# A minibinder for a Staphylococcus helix-turn-helix regulator

The binder covered a surface of helices and loops on a helix-turn-helix transcriptional regulator from Staphylococcus, where aromatic and aliphatic side chains lay among polar ones. It met this surface mainly through its helices 3 and 4. All structures and outcomes here came from computer prediction, not from experiment.

Target sequence: MSEVIVKKEPVTLKVLRAKHNYTQAQAGAKVGVSGDVWHNWEKGKTFPNIPQLQRIEKEYDVTYNDIIFLTNNNG

Starting binder: SEEEEIAKLSKEDKKIVKAARKIVKKVMKRVAKIAEKGEVSEKDEAFKKKARAILQAIYEALKKFGDKLSELFILMMEVNTALAAQ

Each variant was made from the baseline, the best design up to that point, and compared with it. All mutations were in the binder.

## Helices 3 and 4 around target Y64

N80→E replaced a helix 4 asparagine that rested against target Y64. The variant was predicted to enhance affinity and became the baseline. E80 kept that contact and added a hydrogen bond to Y64, probably helpful because a carboxylate is a good acceptor for a tyrosine hydroxyl. The surroundings also shifted: binder F73, M77 and T81 gained contacts with target N49, Y64 and T71, respectively. Binder Q56 and M76 lost backbone-mediated hydrogen bonds, and T81 left target I68.

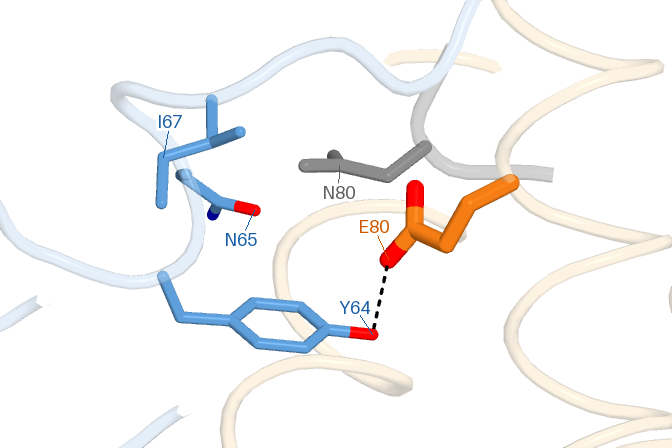
N80→E with target Y64, N65 and I67; close-ups show the old side chain in gray, the new one in orange and target residues in blue. The close-ups each come from a single predicted structure, whose polar contacts are dashed; the description keeps to bonds found in a majority of the models.

L55→V shortened a helix 3 leucine that only grazed target Y64. The predicted change in binding was a large decrease, and the variant could not be placed confidently on the target. So slight a contact does not explain this, although β-branched valine may have suited the helix or the binder's core less well.

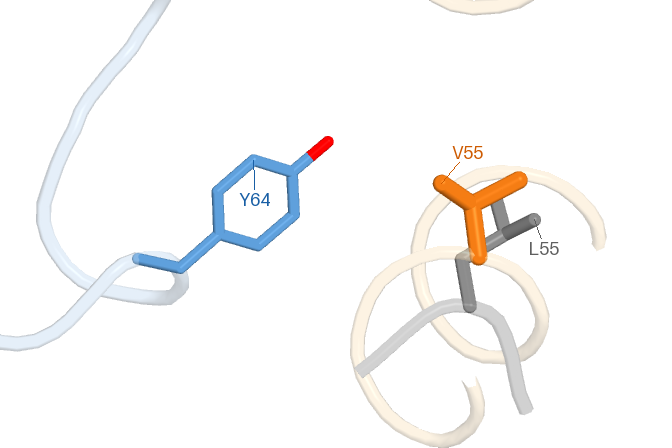
L55→V beside target Y64.

R52→V + F73→Y + A84→S changed residues on both helices. R52 had brushed target N65, F73 had lain against target N49, I50 and L53, and A84 had lightly met target I68 and L70. The variant was modelled as a far weaker binder, with no reliable complex. A hydroxyl at 73 may have been costly beside aliphatic side chains, but no mutation was tested alone.

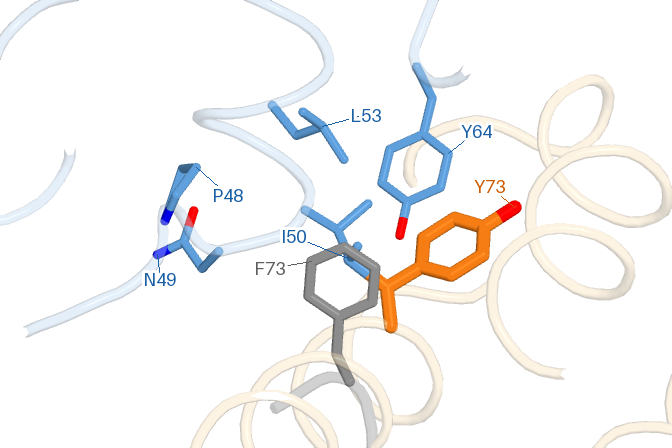
F73→Y with target P48, N49, I50, L53 and Y64.

K63→Y put an aromatic ring in place of a helix 3 lysine that leaned on target Q54. The mutation was predicted to be highly detrimental, and the binder's position became uncertain. A rigid ring may have fitted poorly where a flexible chain had lain.

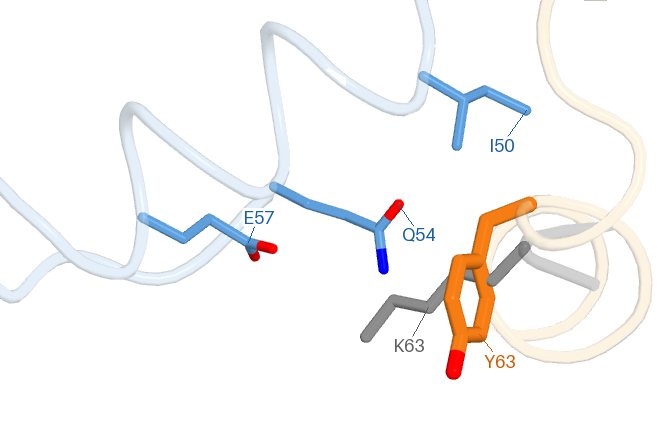
K63→Y, laid onto the earlier design's pose, with target I50, Q54 and E57.

E80→R reversed the charge of the residue that touched and hydrogen-bonded to target Y64. In the prediction, the binder appeared to hold the target much less tightly. No dependable pose emerged. Arginine is longer, and its side chain donates hydrogen bonds, so it probably could not stand in for the carboxylate.

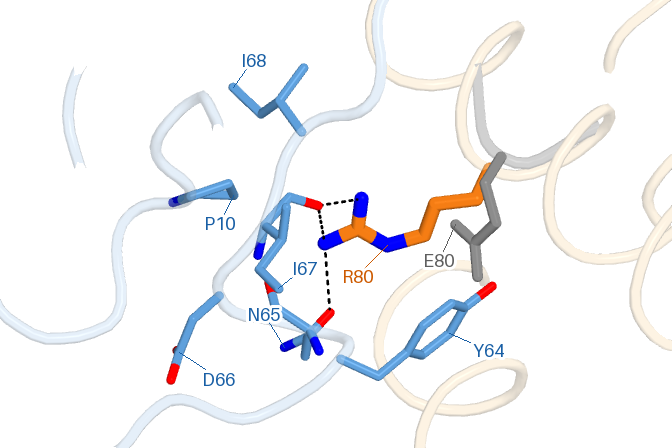
E80→R with target P10, Y64, N65, D66, I67 and I68.

Y59→W enlarged a helix 3 tyrosine that sat among target I50, L53, E57 and Y64 and hydrogen-bonded to E57. The variant fell far below the baseline in predicted binding and had no clear placement. Tryptophan lacks the hydroxyl and was probably too bulky for a site that tyrosine already filled.

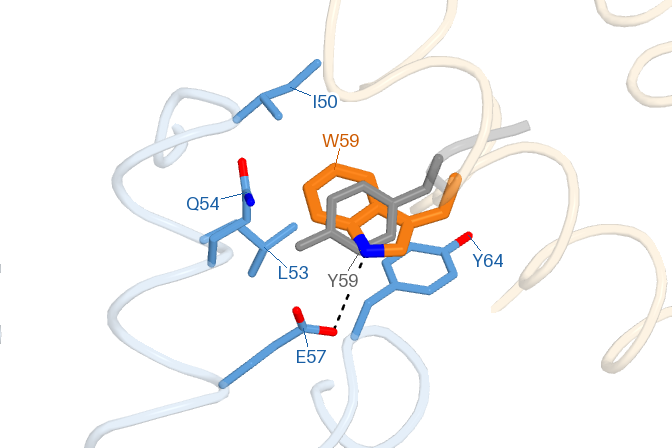
Y59→W with target I50, L53, Q54, E57 and Y64.

## Helix 4 and the target's loops

I74→E put a charge on helix 4 where isoleucine had made only glancing contact with target F47. The variant was computed to raise affinity and became the baseline. E74 touched F47 just as lightly, so the contacts did not explain the gain. A largely exposed position may simply have suited glutamate better than a hydrophobic side chain.

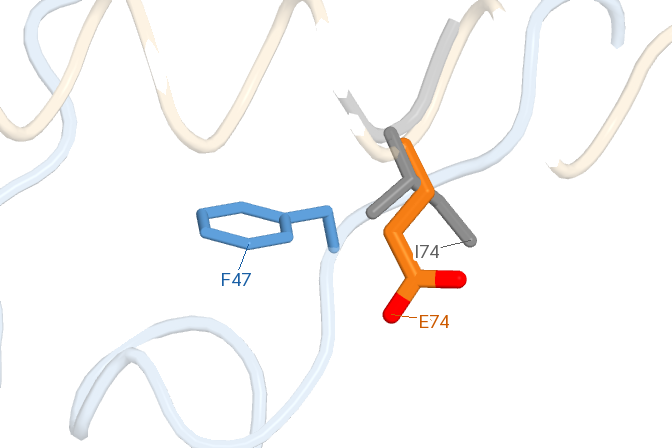
I74→E beside target F47.

A53→E + E74→K + T81→V altered two residues at the fringe, A53 near target N65 and E74 near target F47, along with T81, which in this baseline rested on target L70. Predicted binding was essentially unchanged, and the baseline stayed. E53 still only skimmed N65, K74 had no consistent partner, and V81 settled against target F47, F69 and T71. Better packing at 81 may have been offset by the other mutations, though their effects were not separated.

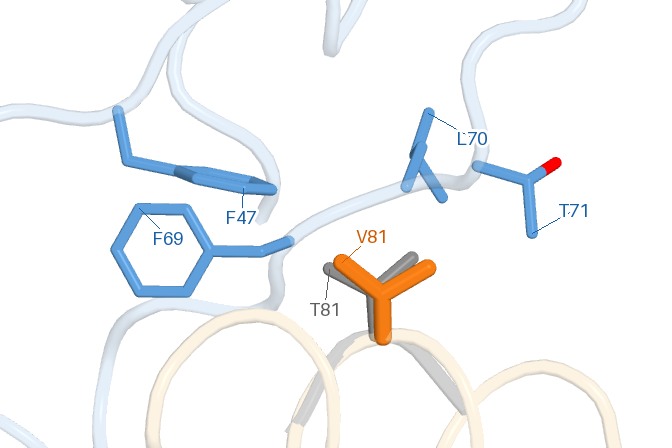
T81→V with target F47, F69, L70 and T71.

Q56→Y + E80→T + A84→V changed both sides of the contact with target Y64. Q56 had met target Y64 and N65 and hydrogen-bonded to N65, E80 had hydrogen-bonded to Y64, and A84 had lain against target I68. The variant was expected to be a much weaker binder. Y56 kept both neighbors but lost the hydrogen bond, V84 hardly reached I68, and binder F73 came away from target L53. T80 still touched and hydrogen-bonded to Y64, so that bond alone was evidently not enough. No single mutation could be blamed.

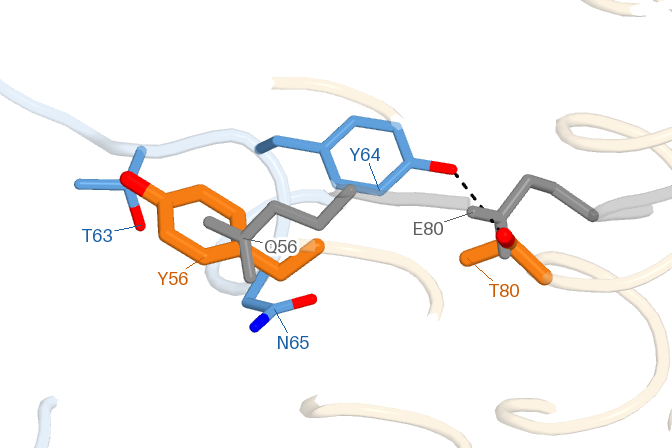
Q56→Y and E80→T with target T63, Y64 and N65.

L75→Y + E78→Q + T81→V lay entirely on helix 4. L75 had no regular target partner, E78 rested against target F47, and T81 against target L70. The combination was predicted to be beneficial, and all three mutations entered the baseline. Y75 remained off the interface, Q78 stayed on F47, and V81 again met target F47, F69 and T71. Swapping a hydroxyl for a methyl group plausibly suited the two phenylalanines. However, the same valine had appeared in a neutral variant, so the gain could be assigned only to the set.

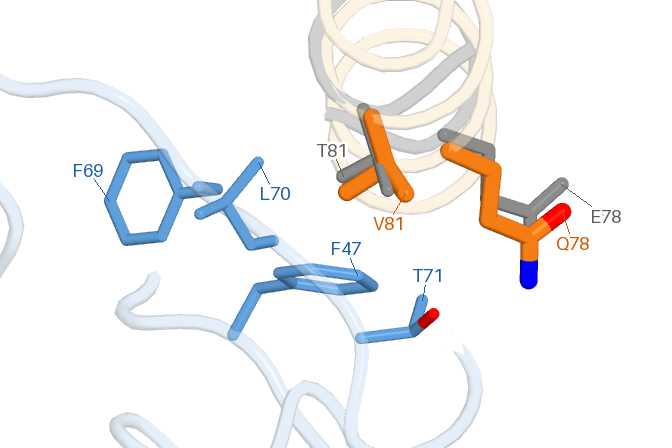
T81→V and E78→Q with target F47, F69, L70 and T71.

## Helix 3 and the connecting loop

R52→H replaced a helix 3 arginine that now lay against target N65 and hydrogen-bonded to its backbone. The modelled binder held the target about as tightly, and R52 was retained. H52 hydrogen-bonded to N65 and reached target Y64, while binder K63 lost contact with target I50. One polar side chain apparently substituted for another.

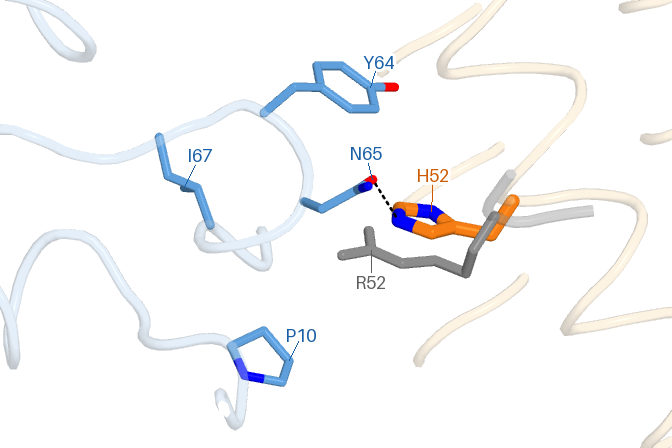
R52→H with target P10, Y64, N65 and I67.

D67→E lengthened an acidic residue that touched target P51 from the loop between helices 3 and 4. The variant matched the baseline in predicted binding and was not carried forward. E67 kept both the charge and the P51 contact, which probably explains the tolerance.

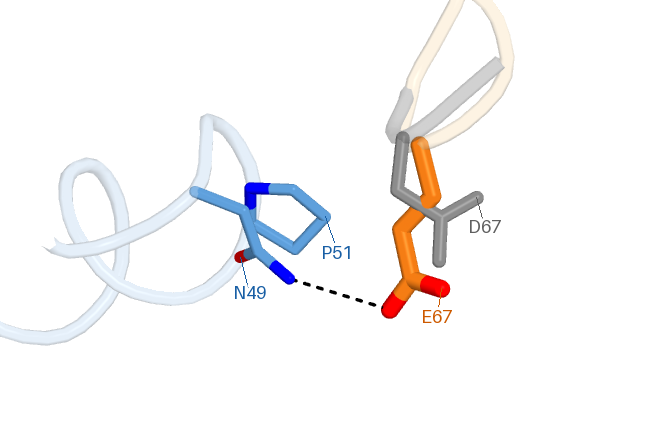
D67→E with target N49 and P51.

G66→V added a side chain to the same loop, where glycine had just reached target I50 and P51. The variant was predicted to lower affinity sharply and yielded no trustworthy pose. Glycine can adopt backbone angles that valine cannot, so the mutation may have distorted the turn or crowded the target.

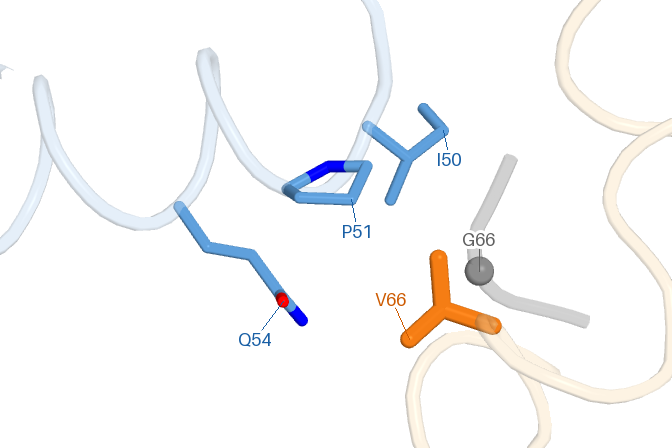
G66→V with target I50, P51 and Q54.

## The faces toward target F47, I50 and Y64

M77→E placed a carboxylate where a helix 4 methionine had nestled among target F47, Y64 and F69. Computed binding showed a large decrease, and the arrangement of the complex was uncertain. Burying a charge among aromatic rings was the likely cost.

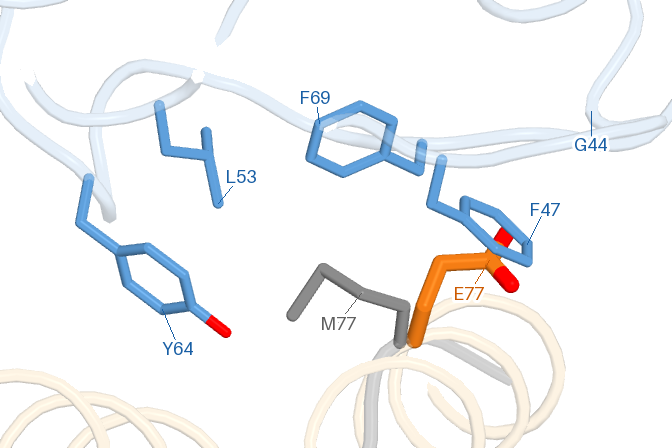
M77→E, laid onto the earlier design's pose, with target G44, F47, L53, Y64 and F69.

E74→M returned a hydrophobic side chain to the position where glutamate skimmed target F47. The variant was modelled as a weaker binder. M74 made fuller contact with F47 and binder V81 gained target L70, while binder K63 lost target I50. The added packing brought no net benefit, in keeping with the earlier preference for glutamate over isoleucine, though the contacts gave no clear cause.

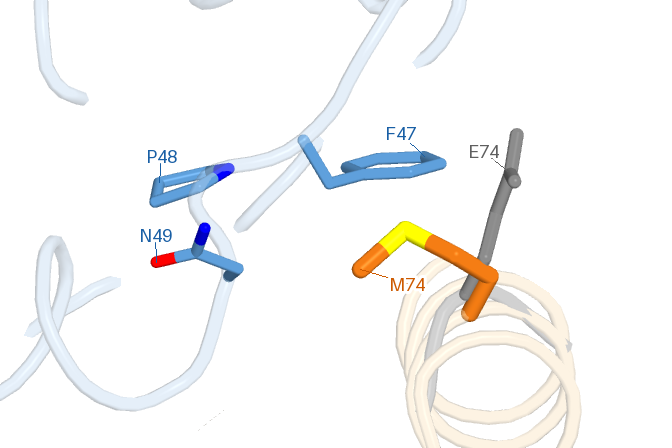
E74→M with target F47, P48 and N49.

Y59→E + K63→Q + V81→F changed the tyrosine among target I50, L53, E57 and Y64, the lysine against target I50 and Q54, and the valine against target F47, F69 and T71. The set was predicted to be severely detrimental, with no convincing placement. E59 would have removed the ring and brought a negative charge near target E57, and F81 may have been too large, but neither was isolated.

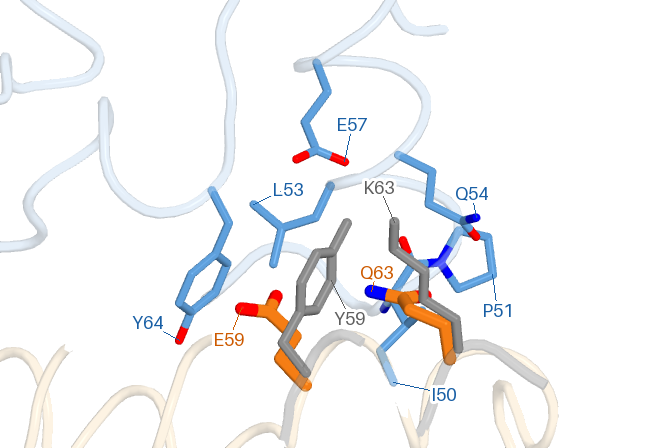
Y59→E and K63→Q, laid onto the earlier design's pose, with target I50, P51, L53, Q54, E57 and Y64.

L55→W + L62→D + E80→A replaced two helix 3 leucines, which lightly touched target Y64 and I50 respectively, and the glutamate hydrogen-bonded to target Y64. The binder appeared in the prediction to bind far less tightly, and its pose was unresolved. Alanine could not supply the side-chain hydrogen bond, and the leucine mutations may have disturbed the binder's own packing. Their shares were unknown.

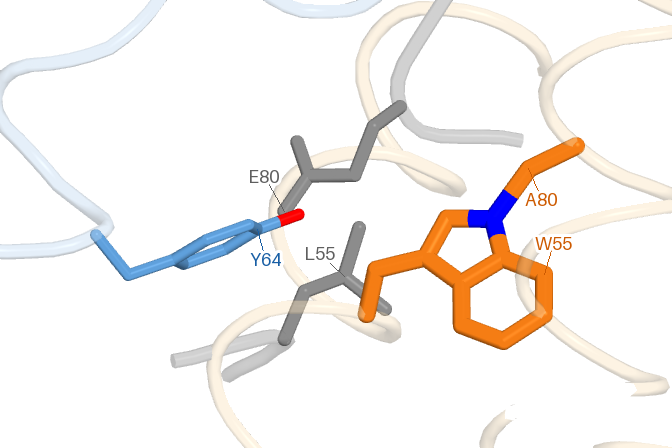
L55→W and E80→A beside target Y64.

## The resulting interface

The best design carried I74→E + L75→Y + E78→Q + N80→E + T81→V, all on helix 4. It was predicted to bind far better than the starting design, with a confidently modelled interface.

Final binder: SEEEEIAKLSKEDKKIVKAARKIVKKVMKRVAKIAEKGEVSEKDEAFKKKARAILQAIYEALKKFGDKLSELFEYMMQVEVALAAQ

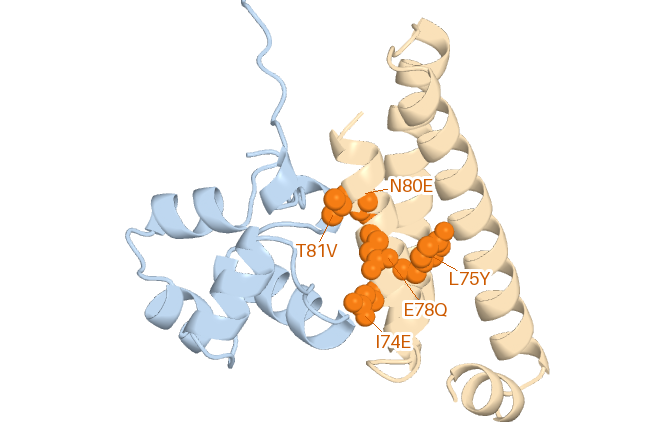
The whole final complex, with the target in pale blue, the binder in pale orange and side chains that differ from the start as orange spheres.

## What the predictions favored

The predictions favored a close-fitting hydrophobic center. Binder Y59 and F73 covered target I50 and L53, with the Y59 hydroxyl bonded to target E57. Binder M77 lay among target F47, Y64 and F69, and V81 joined it on the two phenylalanines, although the valine's benefit was never isolated.

Around that center, they favored glutamate at binder position 80 to accept a hydrogen bond from target Y64, and polar side chains at 52 and 56 to meet target N65. Either arginine or histidine served at 52, and either acidic residue at 67. Position 74 did better with glutamate than with isoleucine or methionine.

The changes to avoid were a charge at binder position 77, arginine at 80, tryptophan at 59 and tyrosine at 63. The predictions also favored keeping binder L55 and G66, which hardly touched the target but may have held the binder in the shape it needed.